# Nanobody designs against the response regulator MtrA

The target is the DNA-binding response regulator MtrA from Nitrososphaerota, possibly a single domain of it. Its site combines a helical surface, bearing hydrophobic and charged side chains, with an adjoining loop.

Target sequence: MTIRKILIIDDESDIAFVFKIILEEKGFVANVYNDPFIALSGYKPCYYALVMIDLRLPGMTGFELYNQLRKIDNITKICFLTSSEQFHKQYRSNEFQDFDPNLFIQKPVEITVLIDKITKIIEM

Starting nanobody: EVQLVESGGGLVQPGGSLRLSCVGSGRFFLYLTVGWYRQAPGQEPEFLARISRTGSTDYADSVKGRFTISRDLAKSTVYLQMDYLKPEDTAVYYCNARNSWLKLEAWGQGTQVTVSS

This is the structural model for those sequences.
């Protein structure tokens, strides 16, 4: 049985840690980074089944982190967490207009809904 | 499931003090932000104070300097120390715990605080 690995990048450690516990109960391995620069420097290309990026991060946006990761990994699936629909619309008006809107997850989200969404993204 | 139980309410004279306790249960309680709110009859609920797991605190201006929130992670308890109480502090006081990323939220049943001569 292949263990699916998930990377979570979110500077709110209490919030991310709760979801890590939930993911591990469902048989995933979850790694959490609070600092996007540390996450990037330690990143292993093609290692994760999914990378989950909060759009608001200290020192860079989630889109900036995405662009950096895509320089070294153009295969691994990446989704975004956003705290507002306006953030989602604002980022979609830039060069990311073709970005699949199903890869954006609006907070707060029901646990069961979030698990469903990430499972569908992984299986795409 | 997170469950919260408040205690420590009662009758107190103006100028007096009370300490409210919020005992939390459930495996995620220690990772939630915990806050105190109050509601007098016919009024909207009023935010008073909140504390994160790391001990970061935030207070409403109406209670700053008189109320102190604290947290004992080992006892799964959050306290609201209320000093220099006034008749306008009379209300039902509620404990709330939440996670803003996930729809995880719990409320206690409330504890009555009455400030009267």
């Amino acid at each position: 049985m292949t263990i699916r690995k998930i990377l979570i990048i979110d500077d709110e450690s209490d919030i991310a840690f709760v979801f890590k516990i939930i993911l591990e109960e469902k048989g995933f391995v979850a790694n959490v980074y609070n600092d996007p620069f540390i996450a990037l420097s330690g990143y292993k290309p093609c290692y994760y089944a999914l990378v989950m990026i909060d759009l608001r991060l200290p020192g860079m946006t989630g889109f900036e982190l995405y662009n950096q990761l895509r320089k070294i990994d153009n295969i691994t699936k990446i989704c975004f967490l956003t705290s507002s629909e306006q953030f989602h619309k604002q980022y979609r008006s830039n060069e990311f207009q073709d970005f699949d809107p199903n890869l954006f997850i609006q907070k707060p989200v029901e646990i069961t809904v979030l698990i469903d969404k990430i499972t569908k993204i992984i299986e795409m | 499931e997170v469950q919260l139980v408040e205690s420590g309410g009662g009758l107190v004279q103006p100028g007096g003090s009370l300490r409210l306790s919020c005992v939390g249960s459930g495996r995620f309680f220690l990772y939630l932000t915990v806050g105190w709110y109050r509601q007098a009859p016919g009024q909207e609920p009023e935010f008073l104070a909140r504390i994160s797991r790391t001990g970061s605190t935030d207070y409403a201006d109406s209670v700053k300097g008189r109320f102190t929130i604290s947290r004992d992670l080992a006892k799964s308890t959050v306290y609201l120390q209320m000093d220099y109480l006034k008749p306008e502090d009379t209300a039902v006081y509620y404990c709330n715990a939440r996670n803003s990323w996930l729809k995880l939220e719990a409320w206690g049943q409330g504890t009555q605080v009455t400030v009267s001569s």

All structures and binding outcomes here are computational estimates, and none has been measured. Numbering is sequential along each chain, not by an antibody scheme, and every swap is in the nanobody.

1. In silico, arginine in place of Asn99, proline in place of Ser100 and phenylalanine in place of Leu102 should raise affinity. Within CDR3, position 99 trades contact with target Ile15 for a salt bridge to target Asp14, while Pro100 only grazes the surface. Phe102 keeps leucine's contacts with target Val18, Phe19 and Ile111 and adds Ile22 and Leu114. Charge pairing and fuller packing plausibly outweigh a lost backbone hydrogen bond between binder Lys103 and target Val109. All three swaps are kept.

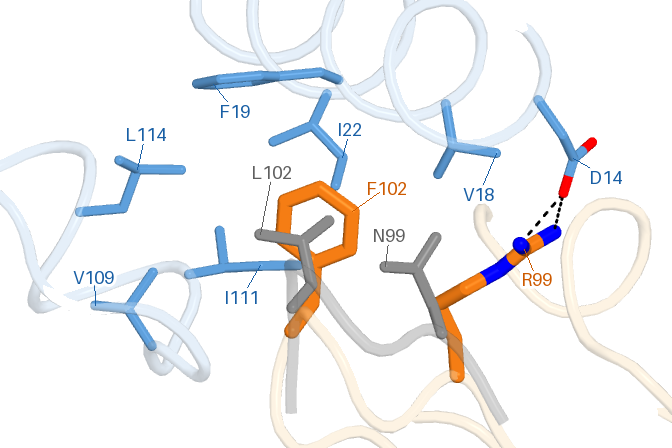
Phe102 and Arg99 (orange) replace leucine and asparagine (gray) near target Asp14, Phe19 and Ile22 (blue). Only one of the repeated predictions is pictured each time, with dashes for its possible hydrogen bonds; only those that persist from model to model count as bonds in the text.

2. If serine goes in place of Arg99 and valine in place of Lys103, the best design so far is predicted to remain much the better binder. No reliable pose emerges. Serine cannot form the salt bridge to target Asp14, and valine lacks lysine's reach along target Pro108, Val109 and Glu110.

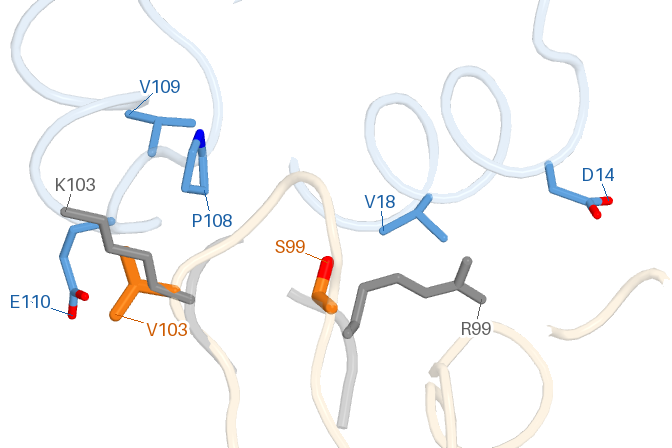
The Val103 and Ser99 swaps near target Asp14, Pro108 and Glu110.

3. What asparagine in place of Arg53 and tyrosine in place of Lys103 produce is far weaker predicted binding. Arg53, in CDR2, pairs with target Asp14 and rests against Phe17. Both swaps remove positive charge near acidic target residues, a possible cause, although the new pose is uncertain.

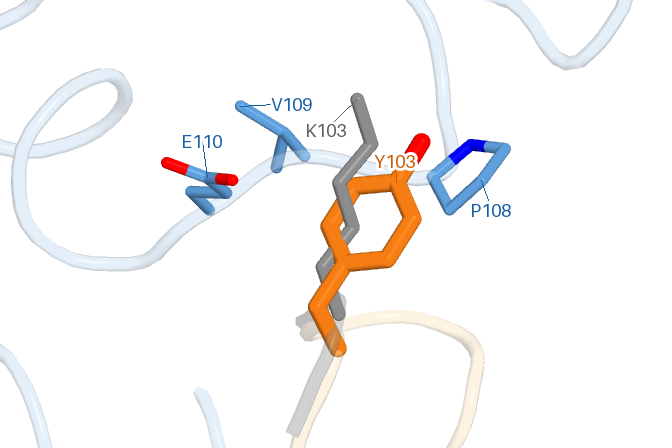
The Tyr103 swap beside target Pro108, Val109 and Glu110.

4. Per the model, leucine in place of Arg27, histidine in place of Tyr31 and threonine in place of Pro100 probably lower affinity sharply. The nanobody cannot be placed with confidence. In CDR1, leucine forfeits a salt bridge to target Glu25, and histidine may cover target Phe17, Val18 and Ile21 less well than tyrosine.

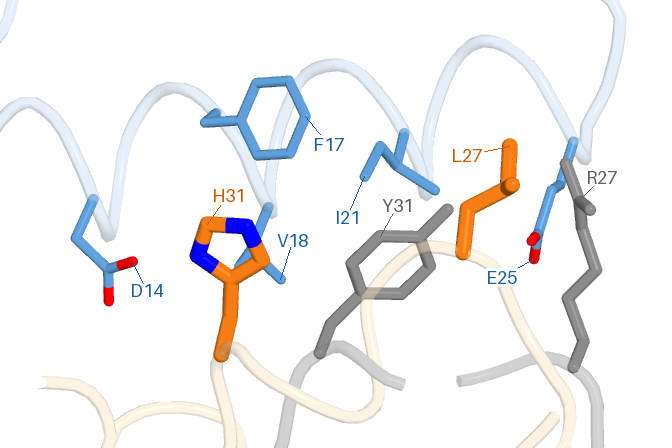
The His31 and Leu27 swaps near target Phe17, Ile21 and Glu25.

5. Predicted affinity with tryptophan in place of Arg53, phenylalanine in place of Arg99 and isoleucine in place of Lys103: greatly reduced. Both arginines that pair with target Asp14 give way to rings that cannot balance its charge, which may explain why no dependable pose is found.

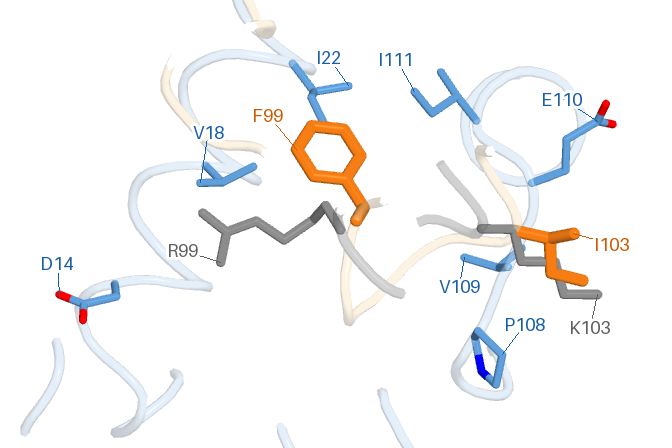
The Ile103 and Phe99 swaps near target Asp14, Val18 and Glu110.

6. In silico, leucine in place of Arg27, tyrosine in place of Arg99 and lysine in place of Leu104 should lower affinity substantially. The pose is unresolved, but the swaps remove salt bridges to target Glu25 and Asp14 and put a charge where leucine meets the hydrophobic target Ile111.

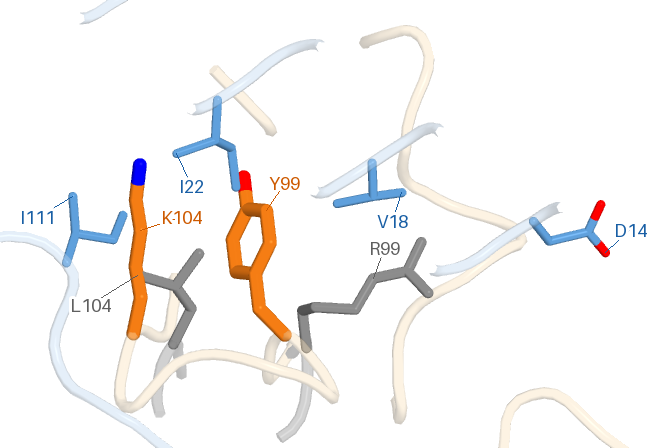
The Tyr99 and Lys104 swaps near target Asp14 and Ile111.

7. If phenylalanine goes in place of Arg99 and arginine in place of Trp101, the best design so far is expected to stay far ahead. Trp101 lies against target Ile15, Phe19, Leu81, Lys107 and Val109. Arginine there might be repelled by target Lys107, compounding the lost salt bridge at binder position 99, though no trustworthy pose confirms this.

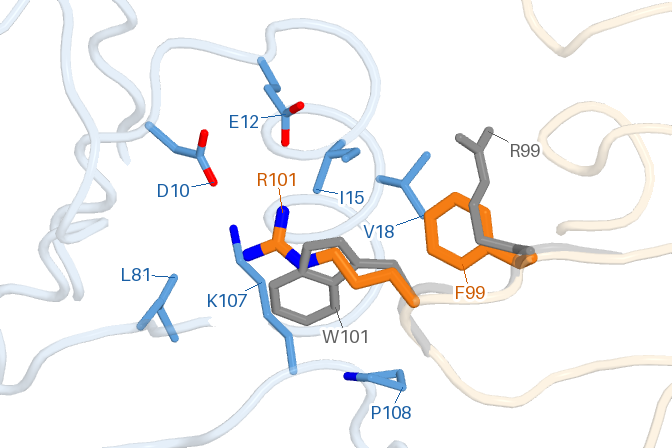
The Arg101 and Phe99 swaps, laid onto the earlier design's pose, near target Ile15, Leu81 and Lys107.

8. What leucine in place of Phe28, tyrosine in place of Phe102 and isoleucine in place of Leu104 produce is much weaker modelled binding. All three original side chains touch target Ile111, and both rings touch Ile22. Reshaping this cluster and adding a hydroxyl may spoil its fit, but the new geometry is uncertain.

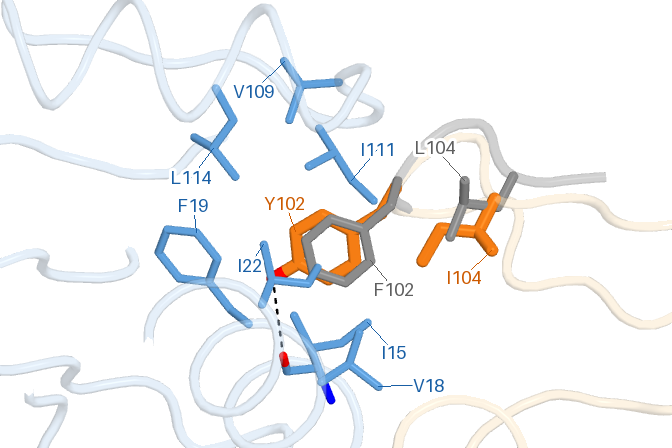
The Tyr102 and Ile104 swaps near target Phe19, Ile22 and Ile111.

9. Per the model, leucine in place of Phe28 and glutamine in place of Phe102 probably lower affinity greatly. No clear pose results. Two rings leave the patch around target Ile22 and Ile111, where glutamine's polar amide is likely a poor substitute.

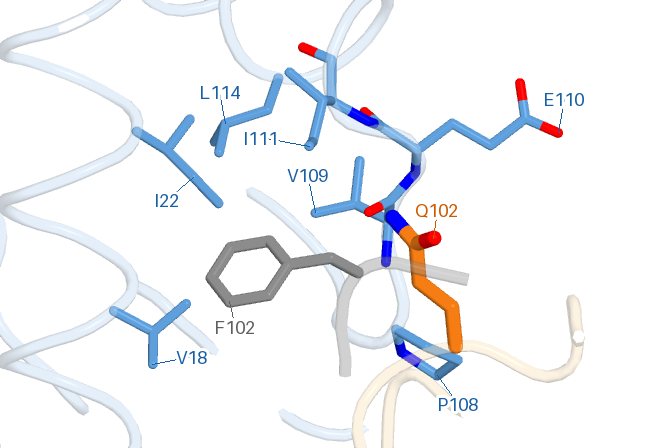
The Gln102 swap, laid onto the earlier design's pose, near target Val18, Ile22 and Ile111.

10. Predicted affinity with isoleucine in place of Tyr31 and glutamate in place of Trp101: improved. Ile31 keeps target Val18 and Ile21 and exchanges Phe17 for Ile22. Glu101 retains contact with target Ile15 and the backbone hydrogen bond to Val109, but gives up Phe19, Leu81 and Lys107. Binder Phe102 and Lys103 also lose target Leu114 and Val109, respectively. Isoleucine may suit the aliphatic helix face, but the contacts do not readily explain the gain. Both swaps are kept.

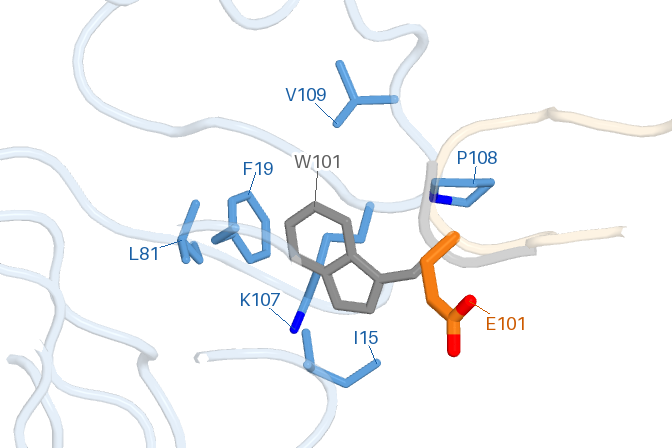
The Glu101 swap near target Ile15, Lys107 and Val109.

11. In silico, valine in place of both Ile31 and Pro100 should lower affinity. The shorter Val31 still meets target Val18 and Ile21 but misses Ile22. Position 100 only brushes target Pro108 either way, so any cost there may come from losing proline's rigidity.

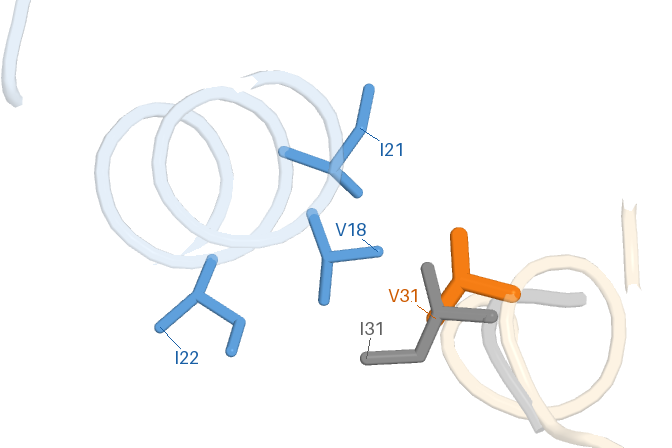
The Val31 swap beside target Val18, Ile21 and Ile22.

12. If glycine goes in place of Phe28 and tyrosine in place of Phe102, the best design so far is predicted to remain the better binder. Gly28 loses the contacts with target Ile22, Glu25 and Ile111, and the pose shifts. Tyr102 leaves target Val18, Ile22 and Val109 for Ile15, Leu81 and Lys107, while binder Ile31 loses target Ile21 and Ile22. A new salt bridge from binder Arg99 to target Glu12 apparently does not compensate.

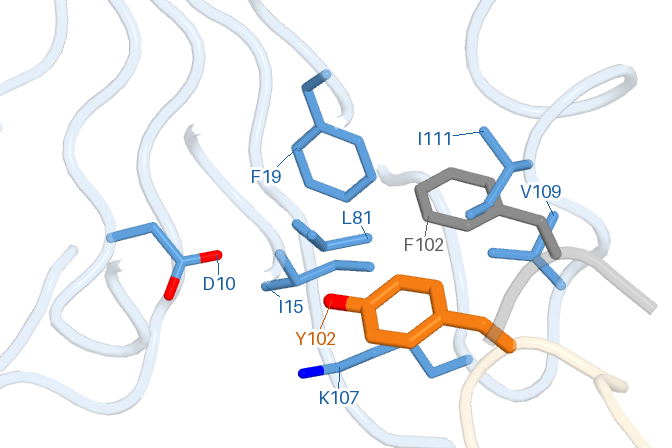
The Tyr102 swap near target Ile15, Phe19, Leu81 and Lys107.

13. What leucine in place of Phe102 and arginine in place of Lys103 produce is far weaker computed binding. Leucine may underfill the space among target Val18, Phe19 and Ile22, and arginine's broader tip may fit poorly beside target Pro108 and Glu110. Without a credible pose, both explanations are tentative.

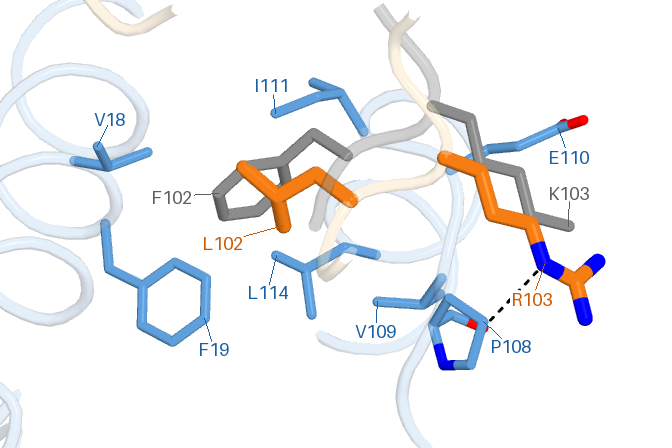
The Leu102 and Arg103 swaps near target Phe19, Pro108 and Glu110.

14. Per the model, arginine in place of Thr54, lysine in place of Pro100 and isoleucine in place of Lys103 probably lower affinity steeply. Arg54 makes fuller contact with target Asp14, Lys100 still only skims Pro108, and Ile103 keeps target Pro108 and Glu110 while adding Val109. These contacts do not explain the loss.

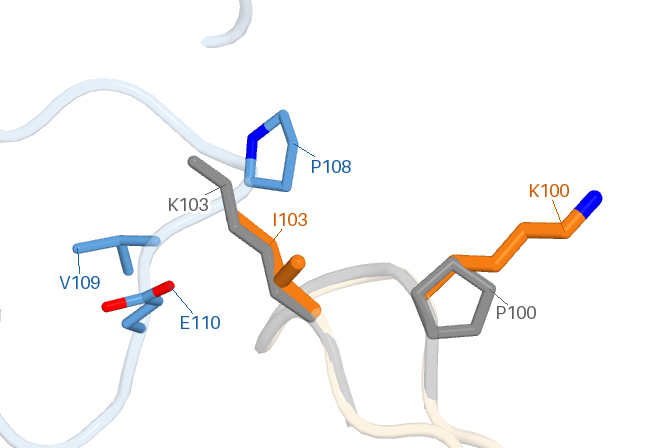
The Ile103 and Lys100 swaps beside target Pro108, Val109 and Glu110.

15. Predicted affinity with threonine in place of Arg27 and lysine in place of Leu30: improved. The salt bridge to target Glu25 passes from binder position 27 to position 30, which previously made no stable contact. Binder Phe28 gains target Lys26, and binder Arg53 gains target Val18, suggesting that the relocated charge lets the loops settle better. Both swaps are kept.

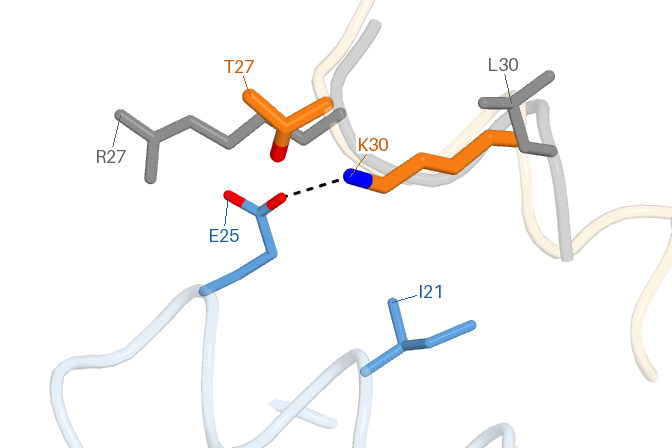
The Thr27 and Lys30 swaps near target Ile21 and Glu25.

Design 15, which also carries the swaps of designs 1 and 10, is the best overall and is predicted, with a confidently modelled interface, to bind far better than the start.

Final sequence: EVQLVESGGGLVQPGGSLRLSCVGSGTFFKILTVGWYRQAPGQEPEFLARISRTGSTDYADSVKGRFTISRDLAKSTVYLQMDYLKPEDTAVYYCNARRPEFKLEAWGQGTQVTVSS

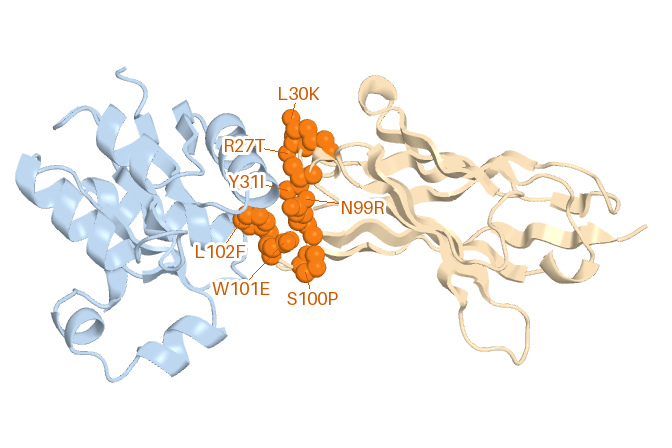
The final complex, with the target pale blue, the binder pale orange and side chains that differ from the start as orange spheres.

Because swaps always come in groups, individual roles are inferred. The predictions favor a hydrophobic center, with binder Phe28, Ile31 and Phe102 covering target Val18, Phe19, Ile21, Ile22 and Ile111. Around it they favor positive side chains: binder Arg53 and Arg99 at target Asp14, Lys30 at target Glu25, and Lys103 along target Pro108 and Glu110. Binder position 101 bonds to target Val109 through its backbone and need not be aromatic. They disfavor smaller or more polar side chains in the center, removing the partners of target Asp14 or Glu25 without replacement, and replacing binder Lys103.